We start with a nanobody of 118 residues, sitting with its CDR2 and CDR3 loops against a protein from Eubacteriales that contains a ribosomal protein L7Ae/L30e/S12e/Gadd45 domain.

Here is the target: MDRETKLRGLMGLCVRARQATFGEDGCLKSIRGGGCAVLLLDSGASKATQDKYRGVCDNAGVQMALLPWGLLQDATGRSGVAMAVAPGGLAEQIRQNLPVEGKEEHGQQMKSENHGGGASVE

And here is the starting binder: EVQLVESGGGLVQPGGSLTLSCAASGFTFSSYNMAWYRQAPGKKRELVAGVNSRGRTKYMDSVKGRFTISRDNAKNSVYLQMNSLRAEDTAVYYCAALDPITNEVDYWGQGTLVTVSS

Co-folded model of the target and the binder:
């Protein structure tokens, strides 16, 4: 069935296998120190928080992925917005099950206008 | 065609209560996160309250304890119960449907005016 169910299970496994780091300080250390293969971020986090993690991840060459609002807490029981996943097989499986933006059917519609890239003029 | 239709706005005295409703159609309501935003004259539109598809909520600090967001997936509706209203709550209130993956606003309602004045 679905990537979300697999992803939830993989995230729980990461926690049990001690392949996950939580908390802002821990996640930033992991990203900067090379201990993070992928950073998972709750899409309910503020824009400022998302931009901060995106900048740090970009500078470190770490993949950042947004998760549906609430999924991280549902899967892990933790109340924070970020989870740094250590390199390894679980991180690779998580990458394979990340949400995919389905834009292949999108003609230049209002939804794609989230950026001026739908720019045909409004 | 996506529609979000707000209702329940009006004039109310300070300390009063209002319930805003938003009826949704044209998309899979149960999979979307829903929110209320507001915009006062001369100010930017701001998030008031949100509810995800599983019922998890969040609120801006100034309305916590006074406002309650809820949803009814069977009726494709989202509600905002506003209690202990103050003059600074005066604004146009907008229903919004948030993308289930990115949590960005995909659809806006037309807005309903709430005026808190003696």
């Amino acid at each position: 069935m679905d990537r979300e169910t697999k992803l939830r299970g993989l995230m729980g496994l990461c926690v049990r296998a001690r392949q996950a780091t939580f908390g802002e300080d821990g996640c930033l250390k992991s990203i900067r120190g090379g201990g993070c293969a992928v950073l998972l971020l709750d899409s309910g986090a503020s824009k400022a928080t998302q931009d901060k993690y995106r900048g740090v991840c970009d500078n470190a060459g770490v993949q950042m992925a947004l998760l549906p609002w609430g999924l991280l807490q549902d899967a892990t029981g933790r109340s924070g917005v970020a989870m740094a996943v250590a390199p390894g097989g679980l991180a690779e499986q998580i990458r394979q099950n990340l949400p995919v933006e389905g834009k292949e059917e999108h003609g230049q519609q209002m939804k794609s206008e989230n950026h001026g890239g739908g720019a045909s003029v409004e | 065609e996506v529609q979000l239709v707000e209702s329940g706005g009006g004039l109310v005295q300070p300390g009063g209560s209002l319930t805003l409703s938003c009826a949704a159609s044209g998309f899979t309501f149960s999979s979307y996160n829903m929110a209320w935003y507001r915009q006062a004259p001369g100010k930017k539109r701001e998030l008031v309250a949100g509810v995800n598809s599983r019922g998890r909520t969040k609120y801006m600090d100034s309305v916590k304890g006074r406002f309650t967001i809820s949803r009814d997936n069977a009726k494709n509706s989202v509600y905002l119960q506003m209690n202990s209203l103050r003059a600074e709550d005066t604004a146009v209130y907008y229903c919004a449907a948030l993308d289930p993956i990115t949590n960005e606003v995909d659809y806006w309602g037309q807005g309903t005016l709430v005026t808190v004045s003696s």

Every verdict on binding comes from a predicted interface, so structures and outcomes alike are computed, not measured. Numbering runs sequentially along each chain, without an antibody scheme.

The binder gathers around target W69, an exposed loop tryptophan, touching it with N33 from CDR1, N52 and K58 from CDR2, and N103 from CDR3. On one side, binder R54 and R56 form salt bridges with target D74. On the other, binder I101 rests against target P99. This is our first baseline, the design against which replacements are made and judged.

We begin with K58->H in CDR2 and E104->D in CDR3, and the design is predicted to bind far worse. In the baseline, binder K58 hydrogen-bonds to the backbone of target G44 and leans on target W69, while binder E104 has no steady partner. The variant cannot be placed reliably, so its contacts offer no explanation. We keep the start.

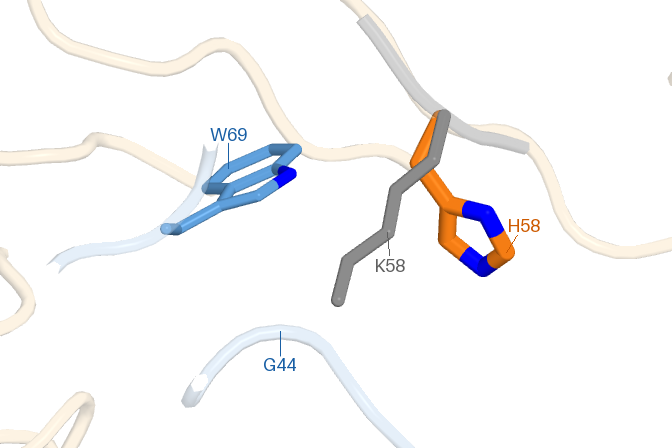
K58->H is laid onto the earlier pose near target G44 and W69, with the old side chain gray, the new one orange and target residues blue. The close-ups each come from a single predicted structure, whose polar contacts are dashed; some don't hold up in repeat predictions, and the text doesn't count them.

Now take K58->H with P100->V and I101->L in CDR3. This design comes out ahead in the prediction. Binder H58 gives up the lysine's hydrogen bond but lies against target G44 and W69. Where the proline only grazed target P68, the valine meets target E4, and the leucine trades a backbone hydrogen bond to target S43 for contact with target R3, keeping P99.

The pose shifts: binder N52 gains a hydrogen bond to target D74 as binder R54 loses its salt bridge there. Reaching the target's first helix may be what helps, though we cannot separate the replacements. All three enter the baseline.

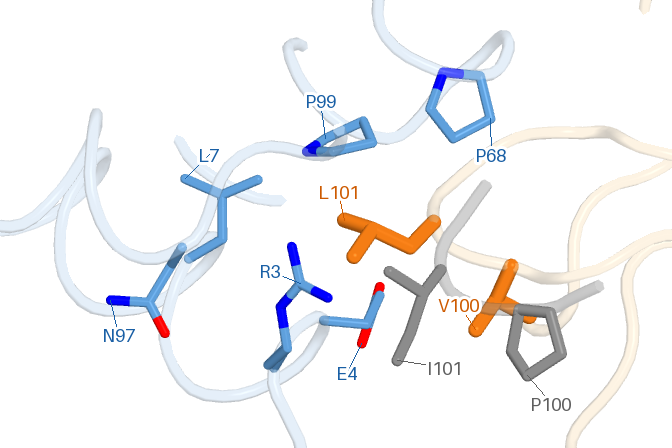
I101->L and P100->V appear near target R3, E4 and P99, with the old binder laid onto the new pose.

With H58->T and V100->I, we get a poorer predicted binder. The smaller threonine keeps target W69 but lets go of G44, while the isoleucine meets target E4 just as valine did. The lost packing may matter, although the shifted pose also gains polar contacts elsewhere. The baseline stands.

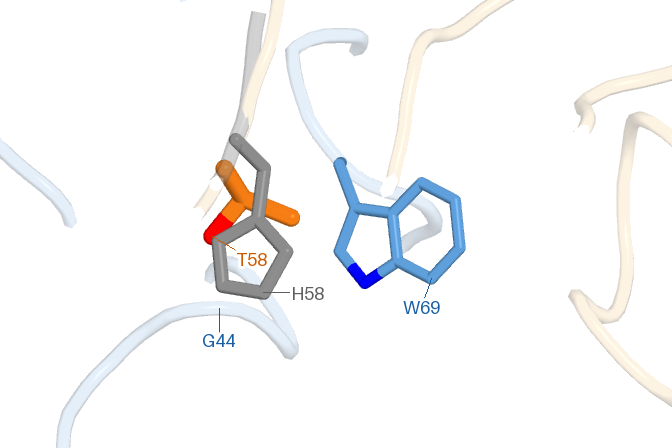
H58->T is shown beside target G44 and W69.

Next come V51->F, N52->A and N103->L, which together fall far behind in the prediction. Binder N52 hydrogen-bonds to target D74 and the backbone of W69, and alanine can only rest against that tryptophan. Binder positions 51 and 103 keep their previous contacts. The lost hydrogen bonds are a plausible cause, though the bulky phenylalanine could also disturb the loop. Nothing carries forward.

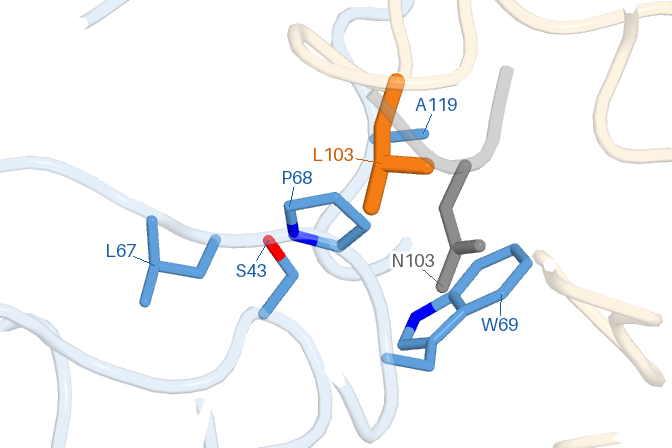
N103->L is shown with target S43, P68 and W69.

Combining N52->L, R54->Q and N103->F gives a far poorer predicted binder, with no dependable pose. Leucine lacks the hydrogen-bonding amide of binder N52, and glutamine lacks the charge that pairs binder R54 with target E4. Either loss could hurt, as could fitting a ring against target P68 and W69. We leave the baseline alone.

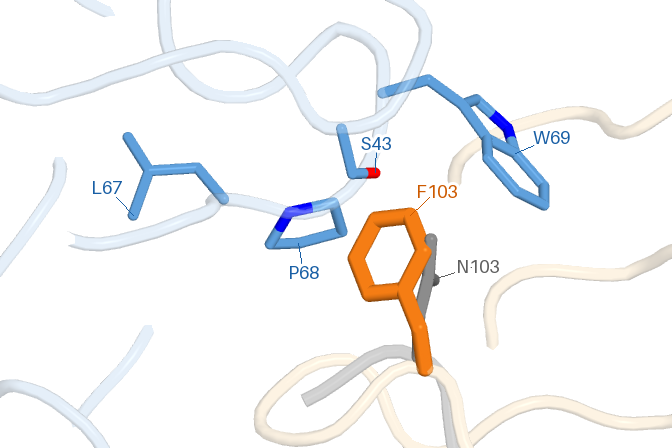
N103->F is laid onto the earlier pose beside target P68 and W69.

What about S53->T with N103->L? This design is predicted to bind better. Binder position 53 has no steady target contact before or after. At 103, leucine touches target P68 and W69 as asparagine did, and a nonpolar side chain plausibly suits those rings better. That is an inference, since the threonine might also help shape CDR2. Both replacements join the baseline.

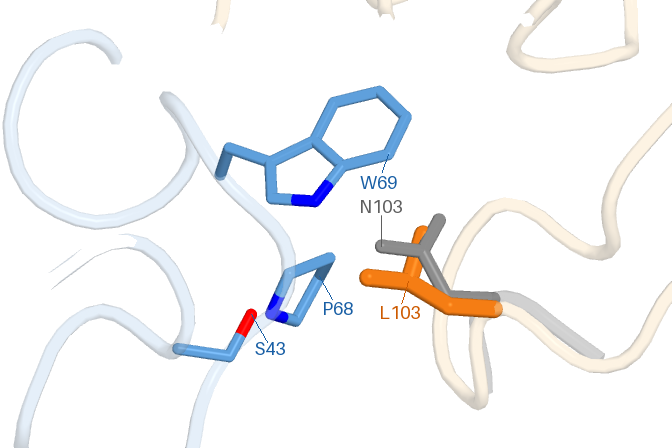
N103->L appears near target S43, P68 and W69, with the old binder laid onto the new pose.

From there, N52->S and E104->D come out far behind in the prediction, and the binder finds no convincing position. Serine is polar, but may be too short to link target W69 and D74 as asparagine does. Binder E104 has no steady contact to lose. Neither replacement is kept.

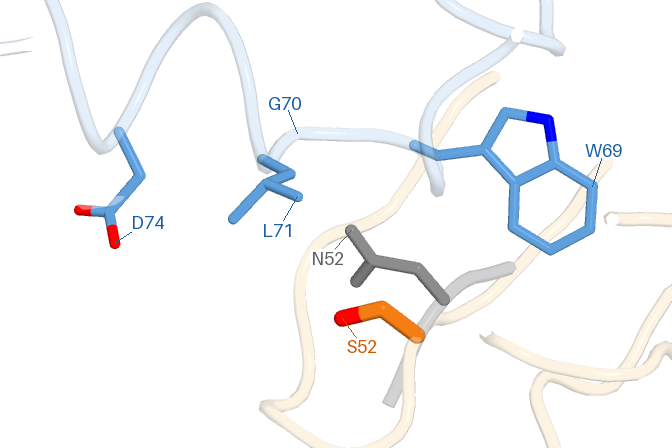
N52->S is shown with target W69, G70, L71 and D74.

The design carrying L101->K and V105->E is predicted to bind far worse. Binder L101 lies against target R3 and P99, so a lysine there would bring positive charge close to an arginine. Binder V105 has no regular partner on the target. Without a reliable new pose, repulsion remains a guess, and the baseline holds.

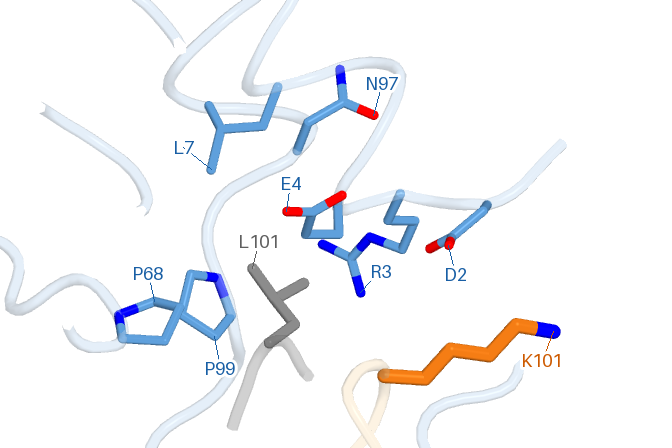
L101->K is laid onto the earlier pose among target R3, E4, L7 and P99.

Pair R54->H with L103->F, and we have a far poorer predicted binder, whose placement is uncertain. In this baseline, binder R54 forms salt bridges with both target E4 and D74, which a shorter, mostly neutral histidine is unlikely to sustain. Phenylalanine may also crowd target P68 and W69. We set the pair aside.

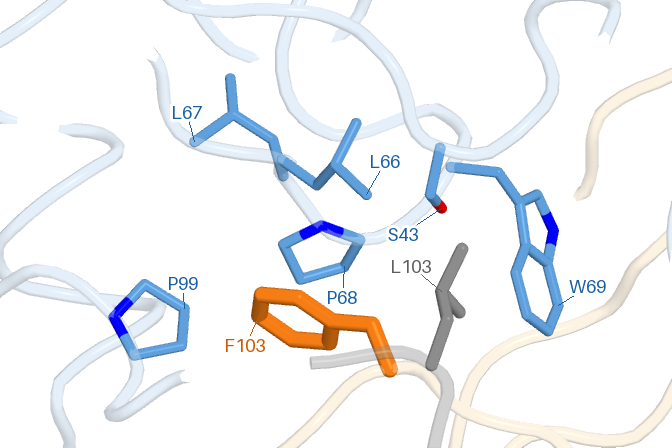
L103->F is shown near target S43, P68, W69 and P99.

N33->A in CDR1, together with N52->S, comes out behind in the prediction. Binder position 33 only brushes the target either way. Binder S52 merely grazes target W69, and the asparagine's hydrogen bonds are gone. As the pose shifts, binder R54 also loses its salt bridge to target E4. This thinner polar network probably contributes, and the baseline is unchanged.

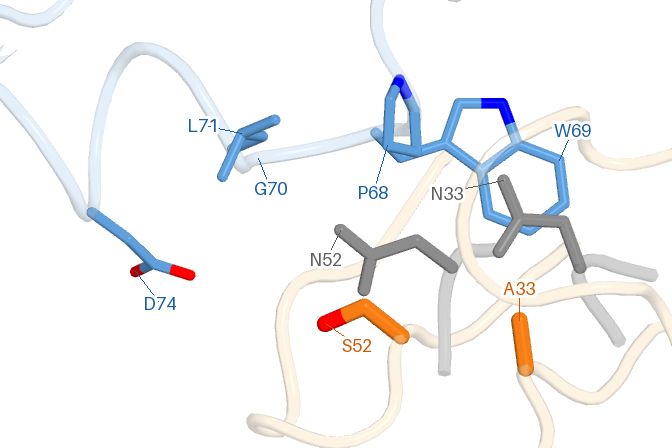
N52->S and N33->A are shown with target P68, W69 and D74.

Now consider L101->W and E104->R, a design predicted to bind far worse. The tryptophan keeps target R3 and P99 and adds E4, L7 and P68, while the arginine finds no steady partner. But the binder moves, separating its L47 from target W69, its R56 from target G70, and breaking its R54 salt bridge to target E4. Extra packing in one place seems to cost the fit elsewhere, and neither replacement stays.

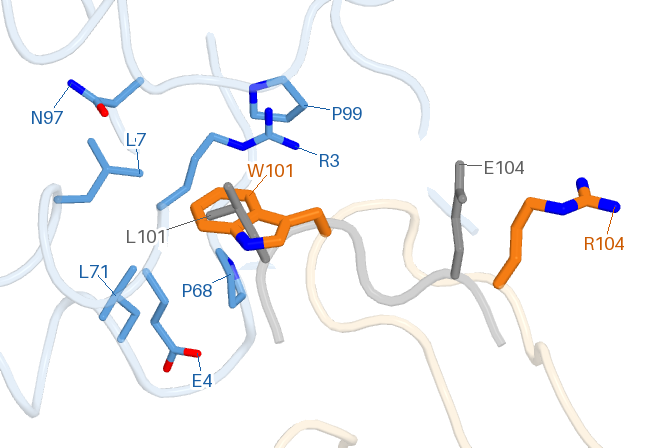
L101->W and E104->R are shown with target R3, E4, L7, P68 and P99.

Making N52->S, R56->Y and E104->D yields a poorer predicted binder. Serine again loses the hydrogen bonds of binder N52. Tyrosine covers target G70, Q73 and D74 as arginine did, but offers D74 a hydrogen bond in place of a salt bridge. Binder D104 only skims target Q108, and binder L103 slides off target W69. Any of several losses could be responsible, and we retain the baseline.

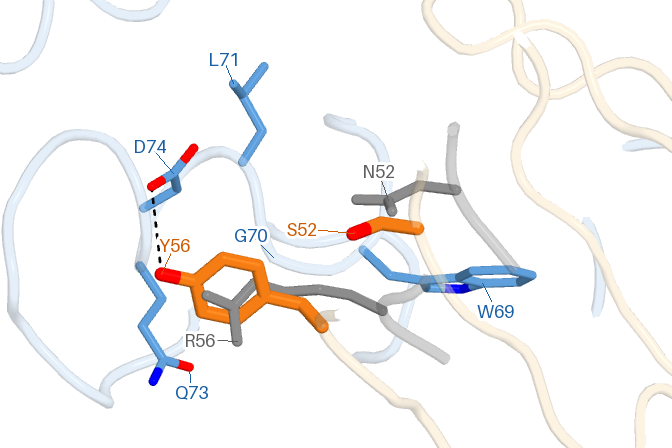
R56->Y and N52->S are shown near target W69, G70, Q73 and D74.

With R56->Y and H58->L, the design is predicted to bind worse. The leucine holds target G44 and W69 and also reaches A119 and S120. Binder Y56 gains a backbone hydrogen bond to target W69 but cannot form the salt bridge to D74. In the shifted pose, binder N52 loses its bond to target D74, and binder R54 its bridge to target E4. The added packing apparently does not repay these losses, so the baseline remains.

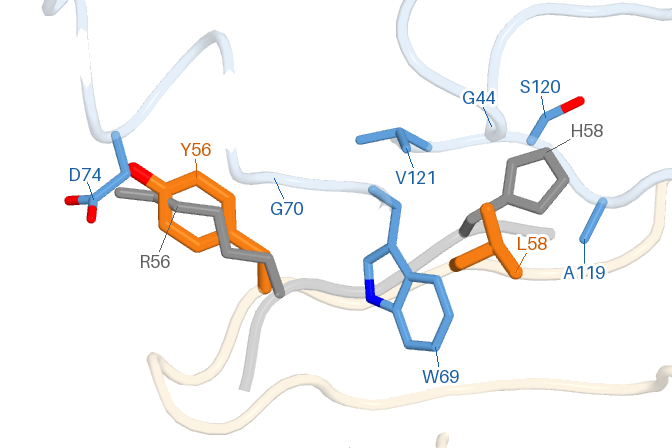
R56->Y and H58->L are shown with target G44, W69, D74, A119 and S120.

Take H58->I with E104->D, and we get a better predicted binder. Isoleucine keeps the contacts with target G44 and W69, now with a wholly nonpolar side chain. Binder D104 forms a salt bridge with target K103, where the longer glutamate had no steady partner. The pose adjusts, and binder R56 gains a backbone hydrogen bond to target W69. Since E104->D also appears in designs that fall behind, any benefit from it may depend on its company. Both replacements enter the baseline.

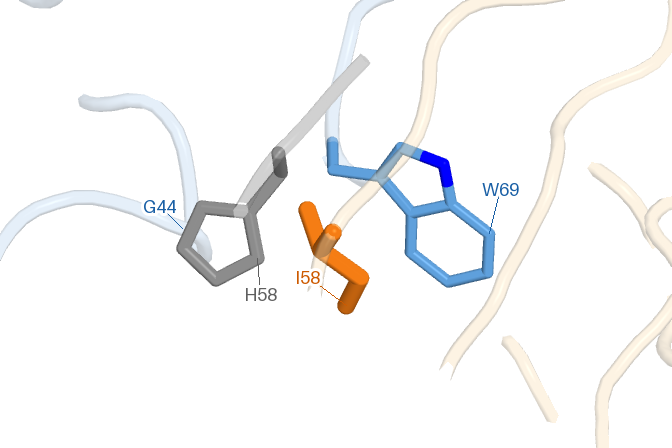
H58->I is shown beside target G44 and W69.

The CDR2 replacements N52->L, R56->F and I58->Y come out far behind in the prediction. They remove the side chains through which binder positions 52 and 56 bond to target D74, and bring a large ring to the spot beside target G44 and W69. No trustworthy pose emerges to tell us which matters most, and none is kept.

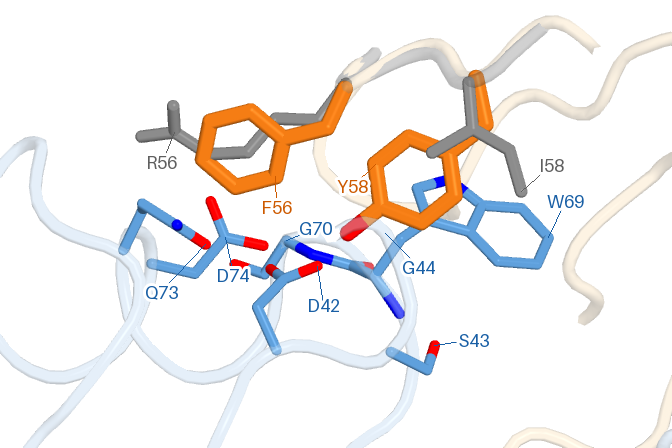
I58->Y and R56->F are laid onto the earlier pose near target G44, W69, Q73 and D74.

I58->K, V100->P and D104->E each restore a starting residue, and the design is predicted to bind far worse. They alter the side chains that meet target G44 and W69, rest on target E4, and pair with target K103. The new placement is unreliable, so we can only infer that the newer residues matter as a group. They stay in the baseline.

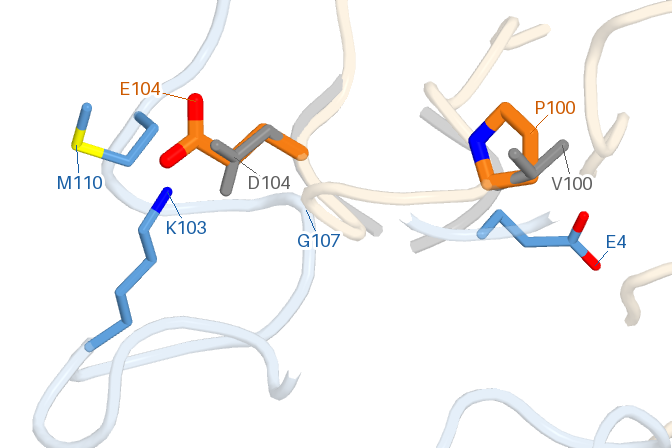
D104->E and V100->P are laid onto the earlier pose with target E4, K103, G107 and M110.

N52->L with T102->S gives a far poorer predicted binder, without a settled pose. Binder T102 only brushes target P99 and H106, and serine is a modest change. Suspicion therefore falls on losing the hydrogen bonds from binder N52 to target W69 and D74. The baseline stands.

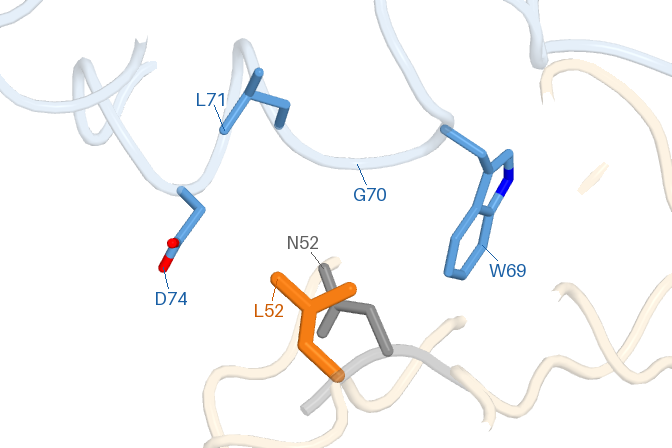
N52->L is shown with target W69, G70, L71 and D74.

The best design overall thus carries S53->T, K58->I, P100->V, I101->L, N103->L and E104->D. It is predicted to bind far better than the start, and its interface is modelled with confidence.

Here is its sequence: EVQLVESGGGLVQPGGSLTLSCAASGFTFSSYNMAWYRQAPGKKRELVAGVNTRGRTIYMDSVKGRFTISRDNAKNSVYLQMNSLRAEDTAVYYCAALDVLTLDVDYWGQGTLVTVSS

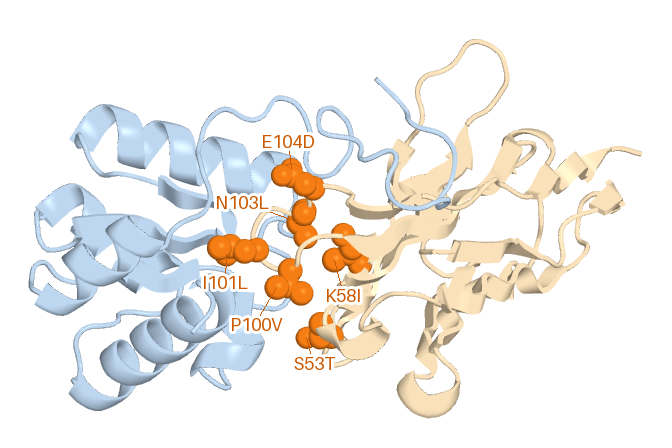
The whole final complex shows the target in pale blue and the binder in pale orange, with side chains that differ from the start as orange spheres.

So what does this target want? The predictions favor nonpolar side chains around target W69, supplied here by binder I58, L98 and L103, next to a polar grip on the target's acidic residues. That grip uses asparagine at binder position 52 for target D74 and the W69 backbone, and arginines at 54 and 56 for target E4 and D74. In CDR3, they favor moderate aliphatic side chains, V100 and L101, against target R3, E4 and P99, with binder D104 within reach of target K103.

The predictions disfavor every design that replaces binder N52, R54 or R56, as well as those with lysine or tryptophan at 101, phenylalanine at 103, or threonine or tyrosine at 58. These replacements always come with others, so the individual preferences are inferred. Taken together, they favor keeping the polar contacts of CDR2 and refining the packing around them with side chains of modest size.